A protein surface that mixes leucines and prolines with arginines and small polar groups poses a chemical problem: a binder has to cover the nonpolar parts without stranding the polar ones away from water. The site considered here, on a cyclase from Actinomycetes, was such a surface, formed by helices and neighbouring loops. The binder was an 89-residue minibinder.

The target sequence, possibly one domain of the protein: MPILRVQHSVPSFDTWKQLFDRDPIDRKRSGVRHYWIRRGVADPAMVMVDLEFAEFDEAEEFRHRLHGLWAGPAHPLVQDPQTWIIETVESVEL

The starting binder: SELEKLREAFRELFKKLFGENGESAFAVQFIFALELTGGDESKIFQPETIKKLASKQKNKDTKNNFLEIAELSKNKGPEEISEIAEELN

Predicted structure:
Amino acid sequence: MPILRVQHSVPSFDTWKQLFDRDPIDRKRSGVRHYWIRRGVADPAMVMVDLEFAEFDEAEEFRHRLHGLWAGPAHPLVQDPQTWIIETVESVEL
Amino acid sequence: SELEKLREAFRELFKKLFGENGESAFAVQFIFALELTGGDESKIFQPETIKKLASKQKNKDTKNNFLEIAELSKNKGPEEISEIAEELN
């Protein structure tokens, strides 16, 4: 299952998280099946989000919408956004 | 409530000016304005609050859309704002 991996800094985590929680793109309708929000331990302004999709085309479409949002109205809420579409090659519980 | 009517009227106005980004632009304005006003929801859509977010935009078209919303909605109630949104192309 493809994962859209998002990394950016945030000037305010609480402000960014409120936008995330309002879900203006509609993650469920966009095909997001699971997501994780992570922060840097040494740098709490660093945010990483993984978004799991069933299909590559869904992940790519959501990726395009996010970059459009960051280039437009959400520009003040994030810094240096980067994205990758990845797959899980191995997952092992020890 | 009157605040709920005002929010919905502004949501429609944002959708008209921003198109597919309308819900996102509305959400950004709402959240930014809550922080700026100390949680005072009655001030979220005042022209000066909208203009403050416009001043933080890098993209010129995005900035102009926020400025236009502030101008179109100035001194107007929810019903008037909804009419303006309906009349825009």

All structures were computed, and every verdict on binding came from a prediction about the interface, not a measurement.

At the start, the binder's second helix lay across target residues T15, Q18, L19, R22, P24, L69, P73 and A74, while binder residues K56, Q57, K58, T62 and F66 met the target between G72 and P76. Each mutant carried one binder mutation and was compared with the parent sequence, meaning the best design up to that point.

F to E at position 30 ranked higher than the starting binder. The phenylalanine, on the second helix, had rested against target R22, and the glutamate formed a salt bridge with it. A carboxylate was probably the better partner for this positive side chain, even though binder R7, also positive, now sat close to R22. E30 was carried forward.

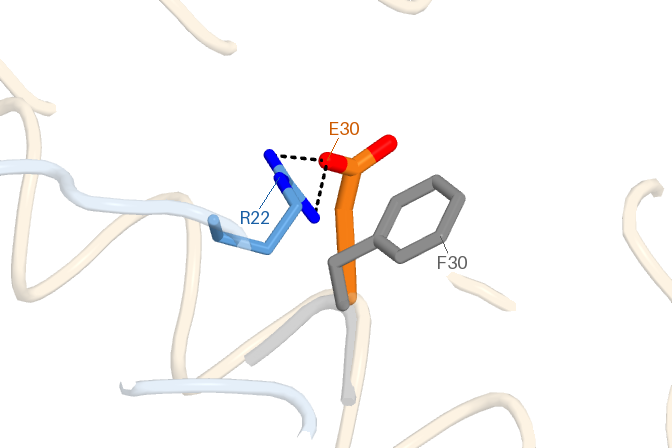
F to E at position 30 beside target R22, with the old side chain in gray, the new one in orange and the target in blue. Only one of the repeated predictions is pictured each time, with dashes for its possible hydrogen bonds; the text follows the consensus of the predictions, so the two can differ.

S to A at position 24 was predicted to be helpful. Both side chains, early in the second helix, touched target P24 and L69. Those neighbours are nonpolar, so removing the hydroxyl plausibly spared the cost of burying it, and alanine also favors a helix. Elsewhere, binder E20 gained a salt bridge with target R65, and binder N21 reached target P73. A24 joined the parent sequence.

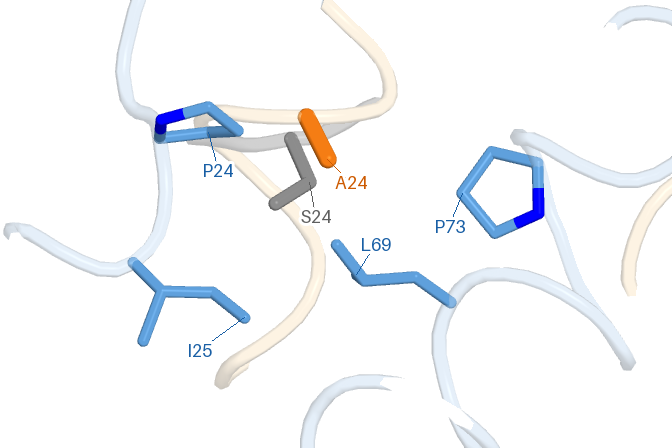
S to A at position 24, with target P24, I25, L69 and P73.

Changing Q to I at position 57 gave a mutant that underperformed in silico. From a binder loop, glutamine had hydrogen-bonded to the backbone of target P73 and leaned on both P73 and P76. Isoleucine kept only P76, and binder N21 also lost touch with P73. The shorter, branched side chain apparently could not span the two prolines, and Q57 stayed.

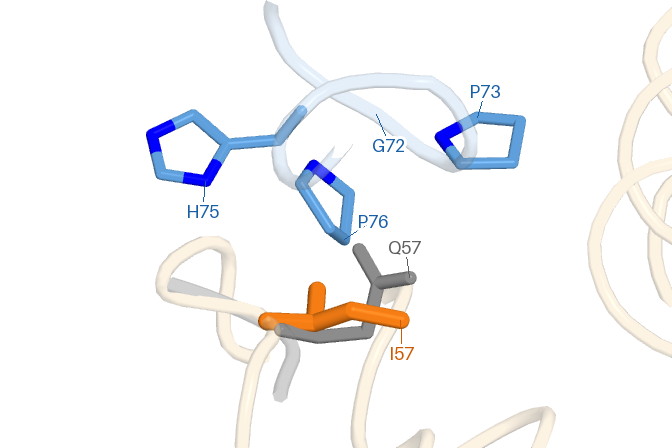
Q to I at position 57, with target G72, P73, H75 and P76.

E to N at position 35 was predicted to be harmless, ranking about level with the parent sequence. Far along the second helix, asparagine hydrogen-bonded to target T15 just as glutamate had. A threonine hydroxyl can pair with a neutral amide or a carboxylate, so the charge seemed unnecessary. With no gain, E35 remained.

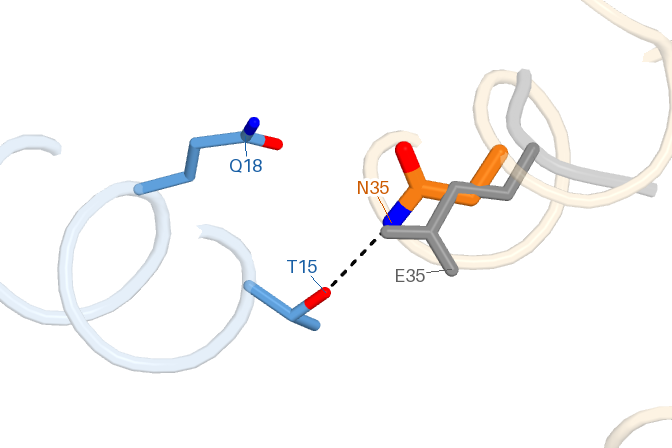
E to N at position 35, near target T15 and Q18.

The mutant with I to N at position 31 ranked far lower. Isoleucine, on the second helix, had fitted against target Q18 and L19, whereas asparagine touched only L19. Binder E20, N21 and E23 also lost their packing against target R65, P73 and P24, respectively. A short polar amide was probably a poor cover for the leucine, and the distant losses suggested that the helix had shifted.

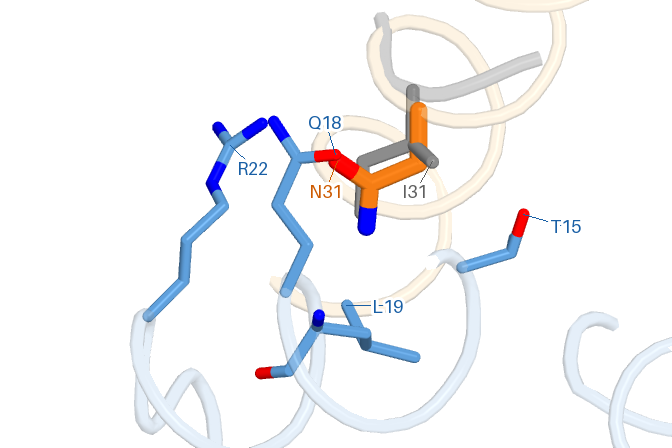
I to N at position 31, with target T15, Q18, L19 and R22.

A to I at position 24 was predicted to be severely damaging. Isoleucine met the same target residues as alanine, P24 and L69, but binder N21 came away from L69, and binder E20 lost its packing and salt bridge with target R65. Isoleucine branches at its beta carbon, right beside the backbone, and that bulk may have propped the helix away from the surface.

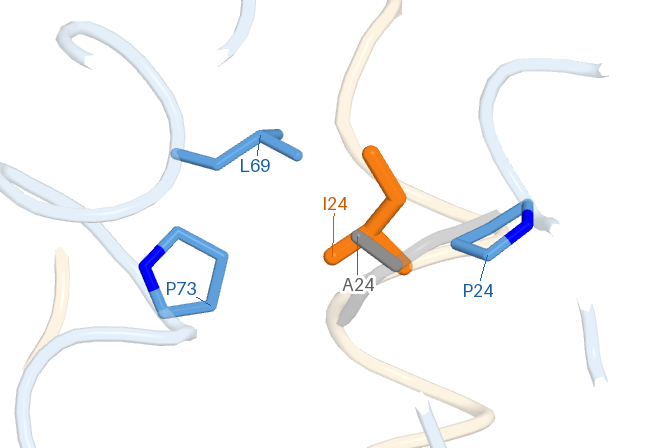
A to I at position 24, among target P24, L69 and P73.

With E to D at position 30, the ranking hardly moved. Aspartate, though a methylene shorter, kept the salt bridge with target R22 and also lay against it. Binder I31 gained contact with R22, while binder N21 lost target P73. Arginine's long, flexible side chain could presumably accommodate either acid. The parent sequence retained E30.

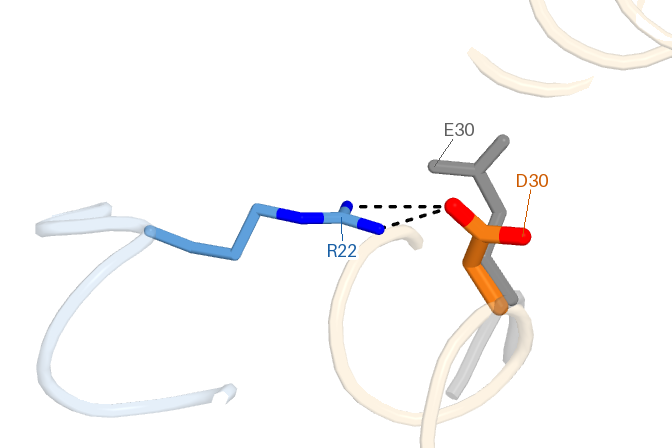
E to D at position 30, next to target R22.

E to A at position 35 was predicted to be tolerated, with no real change in rank. The hydrogen bond to target T15 disappeared, and alanine found no lasting partner. Binder F32 also left target P76 and L77, and the salt bridge from binder E20 to target R65 opened. These interactions therefore seemed dispensable here, a reminder that a contact in a model need not contribute much. The mutation was not kept.

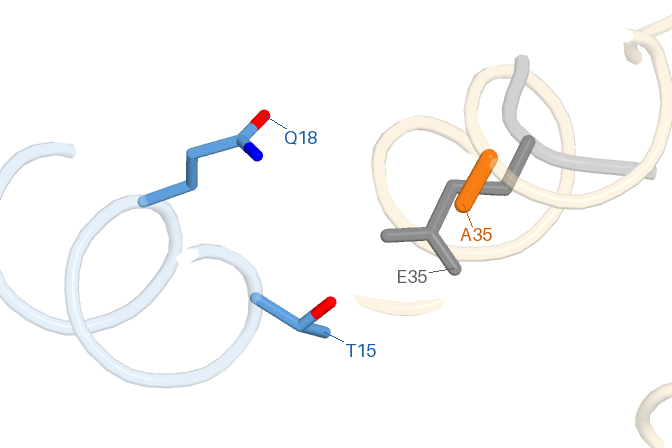
E to A at position 35, with target T15 and Q18.

F to L at position 32 outperformed the parent sequence in silico. On the second helix, phenylalanine had touched target T15, P76 and L77, while leucine touched only L77. The contacts alone did not explain the gain. One possibility is that a smaller aliphatic side chain sat more comfortably against the target leucine than a rigid ring did. L32 was carried forward alongside A24 and E30.

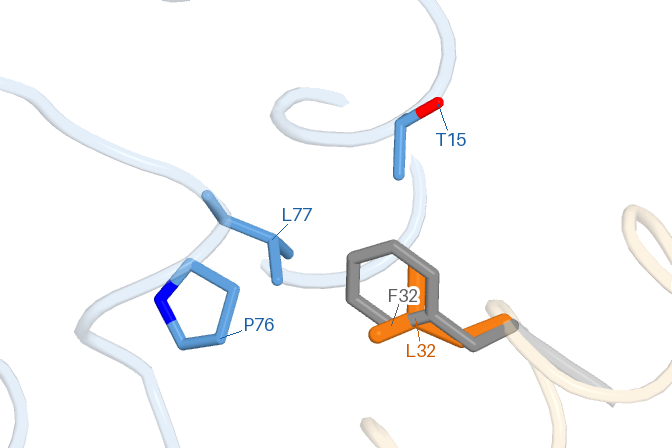
F to L at position 32, with target T15, P76 and L77.

I to P at position 31 was expected to hurt badly. Proline kept isoleucine's contact with target Q18 but exchanged L19 for R22. Binder A27 and V28 found new contacts on the target's loops, while binder E20 lost its packing and backbone hydrogen bond with target R65. Proline lacks the amide hydrogen that a helix relies on, so it probably distorted the second helix as well as uncovering L19.

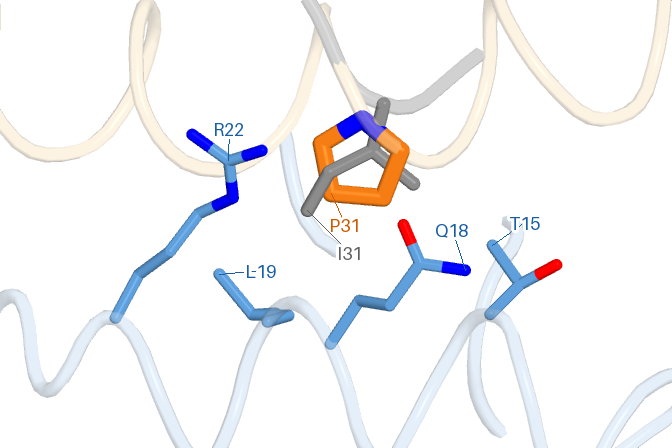
I to P at position 31, facing target T15, Q18, L19 and R22.

Q to M at position 57 ranked about the same as the parent sequence and was not adopted. Methionine gave up the hydrogen bond to the backbone of target P73 but still lay across P73 and P76. Binder L32 and K56 gained contact with P76, and binder F66 lost P73. Set beside the isoleucine mutant, this suggested that a long, flexible side chain reaching both prolines mattered more than the hydrogen bond itself.

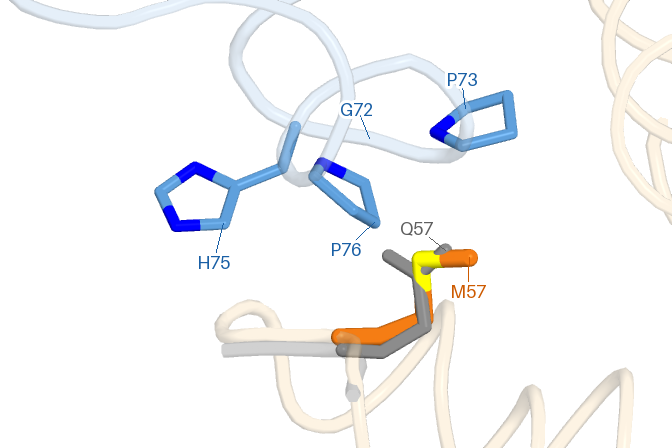
Q to M at position 57, beside target G72, P73, H75 and P76.

N to D at position 21 was predicted to be neutral. At the start of the second helix, aspartate rested on target L69 and P73 as asparagine had, and no other contact changed. The two residues are nearly identical in shape, and the added charge may have stayed exposed to water. N21 remained in place.

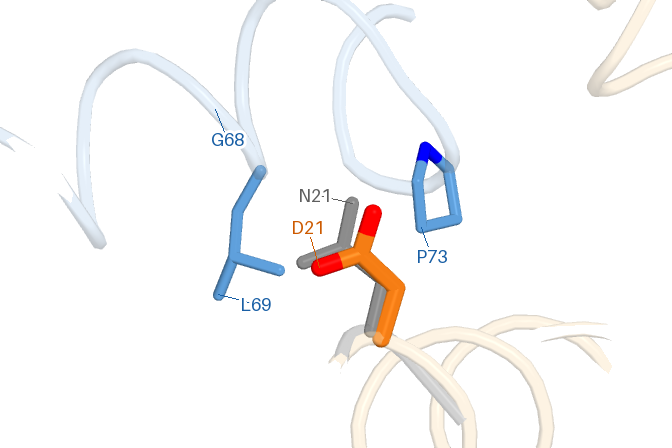
N to D at position 21, with target G68, L69 and P73.

The mutation of A to W at position 27 left the ranking essentially unchanged and was set aside. Both residues contacted target R22 from the second helix, so there was apparently room for a large ring. However, binder E30 lost its salt bridge with that arginine. Tryptophan can interact favorably with arginine, and it may simply have traded one way of engaging R22 for another.

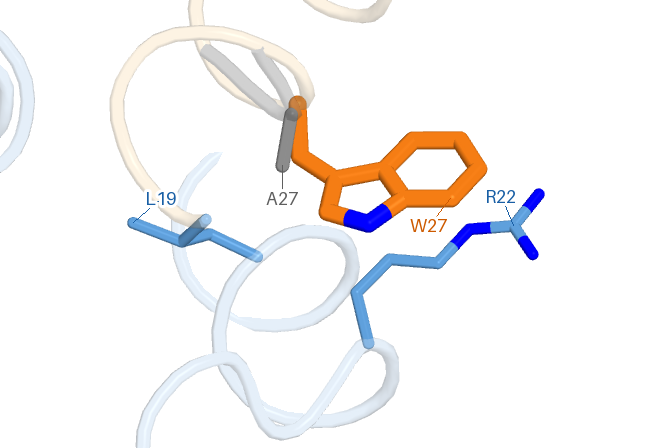
A to W at position 27, near target L19 and R22.

A to L at position 24 ranked lower. Leucine kept alanine's contacts with target P24 and L69 and added L19 and P73, and binder F18, V28 and I31 gained contacts too. Yet binder E20 lost its hydrogen bond, salt bridge and packing with target R65. Extra bulk again seemed to unseat this end of the helix. The penalty was smaller than with isoleucine, perhaps because leucine branches farther from the backbone.

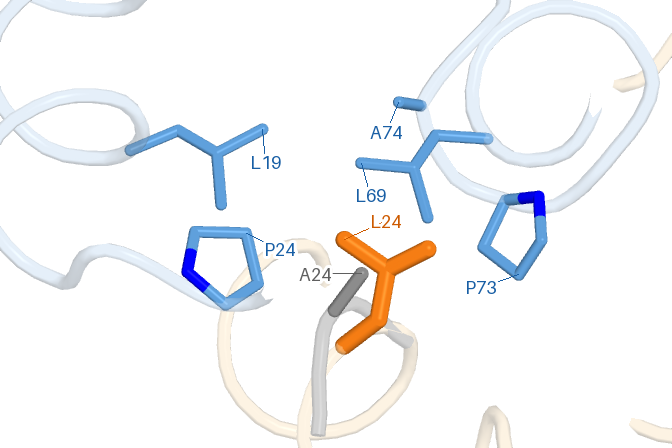
A to L at position 24, among target L19, P24, L69, P73 and A74.

I to R at position 31 was predicted to be harmful. Arginine preserved the packing against target Q18 and L19 and added a hydrogen bond to Q18. Binder F26 and A27 gained contacts, but binder E20 lost its salt bridge and packing with target R65, and binder N21 left target P73. Arginine's aliphatic stem may have partly imitated isoleucine, making it less costly than asparagine or proline, while its charge probably sat poorly near target L19 and R22.

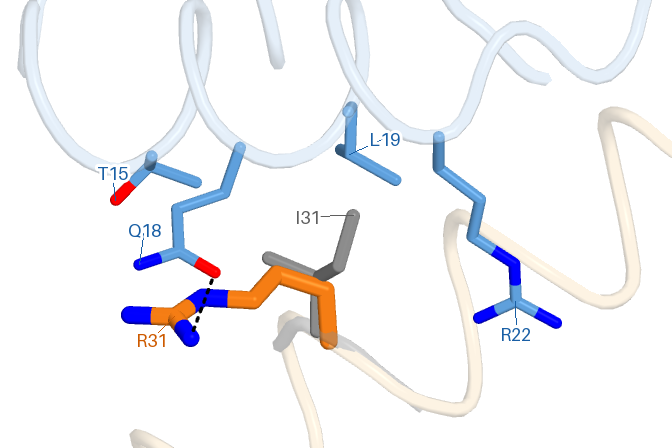
I to R at position 31, with target T15, Q18, L19 and R22.

A to N at position 25 underperformed in silico by a wide margin. Like alanine, asparagine faced target P73 from the second helix. Binder F18 and V28 now touched P73 as well, while binder E20 lost its backbone hydrogen bond and packing with target R65. A proline ring offers an amide no hydrogen-bonding partner, so the larger polar group likely forced an unfavorable rearrangement.

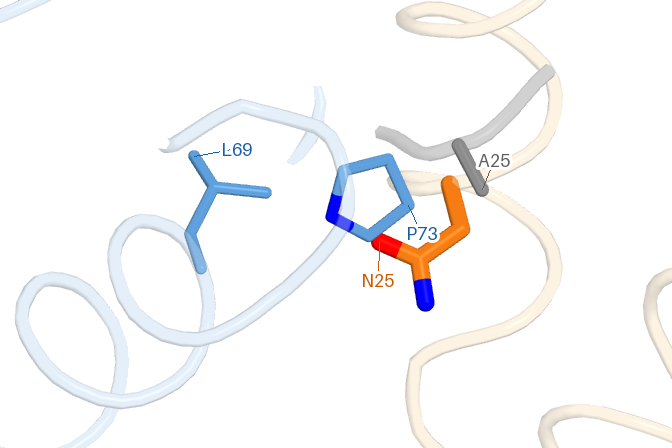
A to N at position 25, beside target L69 and P73.

For V to W at position 28, the prediction was strongly damaging. Valine, in the middle of the second helix, had nestled against target L19 and L77. Tryptophan kept L77 but met P73 in place of L19. Binder N21 lost P73, and binder E20 lost its packing and salt bridge with target R65. The indole was probably too large for the space between the leucines.

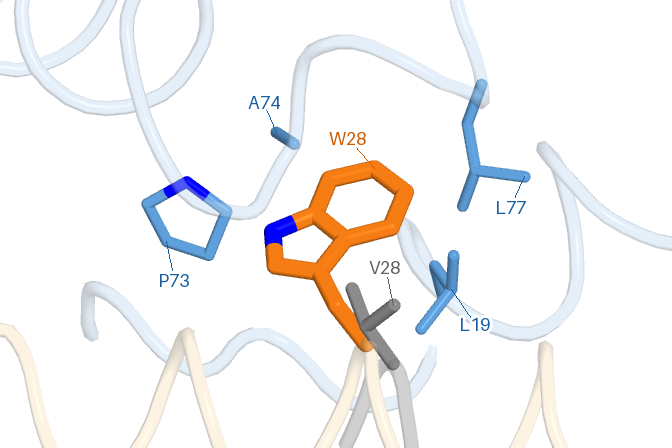
V to W at position 28, with target L19, P73, A74 and L77.

The best design of the series combined S to A at position 24, F to E at position 30 and F to L at position 32. It ranked far higher than the starting binder, and its interface was predicted with confidence.

Its sequence: SELEKLREAFRELFKKLFGENGEAAFAVQEILALELTGGDESKIFQPETIKKLASKQKNKDTKNNFLEIAELSKNKGPEEISEIAEELN

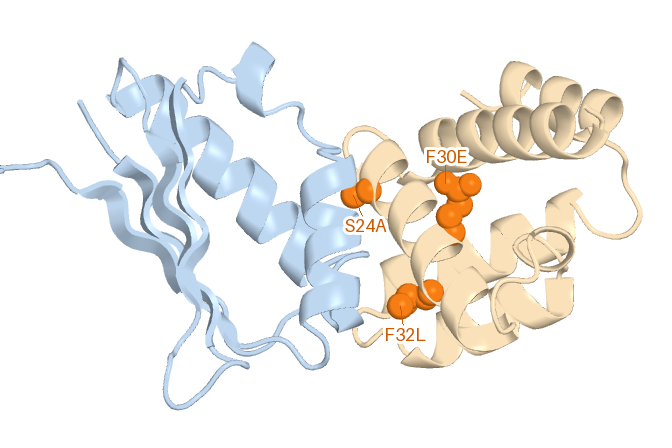
The whole final complex, with the target in pale blue, the binder in pale orange and the side chains that differ from the start as orange spheres.

Against this target, the predictions favored a binder helix with a compact nonpolar face. Alanine suited position 24, against target P24 and L69, and position 25, against target P73. Moderately sized aliphatic residues suited the rest: V28 against target L19 and L77, I31 against target Q18 and L19, and L32 against target L77. Beside that face, the predictions favored either acid at position 30 to pair with target R22, and a long, flexible residue such as glutamine or methionine at position 57 to span target P73 and P76. Binder positions 21, 27 and 35 accepted the mutations tried.

The predictions disfavored added bulk at positions 24 and 28, a larger polar residue at 25, asparagine, arginine or proline at 31, and isoleucine at 57. Phenylalanine was the poorer choice at 30 and 32. Many lower-ranked mutants also loosened the contact between binder E20 and target R65, although that salt bridge could be lost without penalty. Overall, side chains that let the helix sit close to the target appeared to fare better than those that merely touched more of it.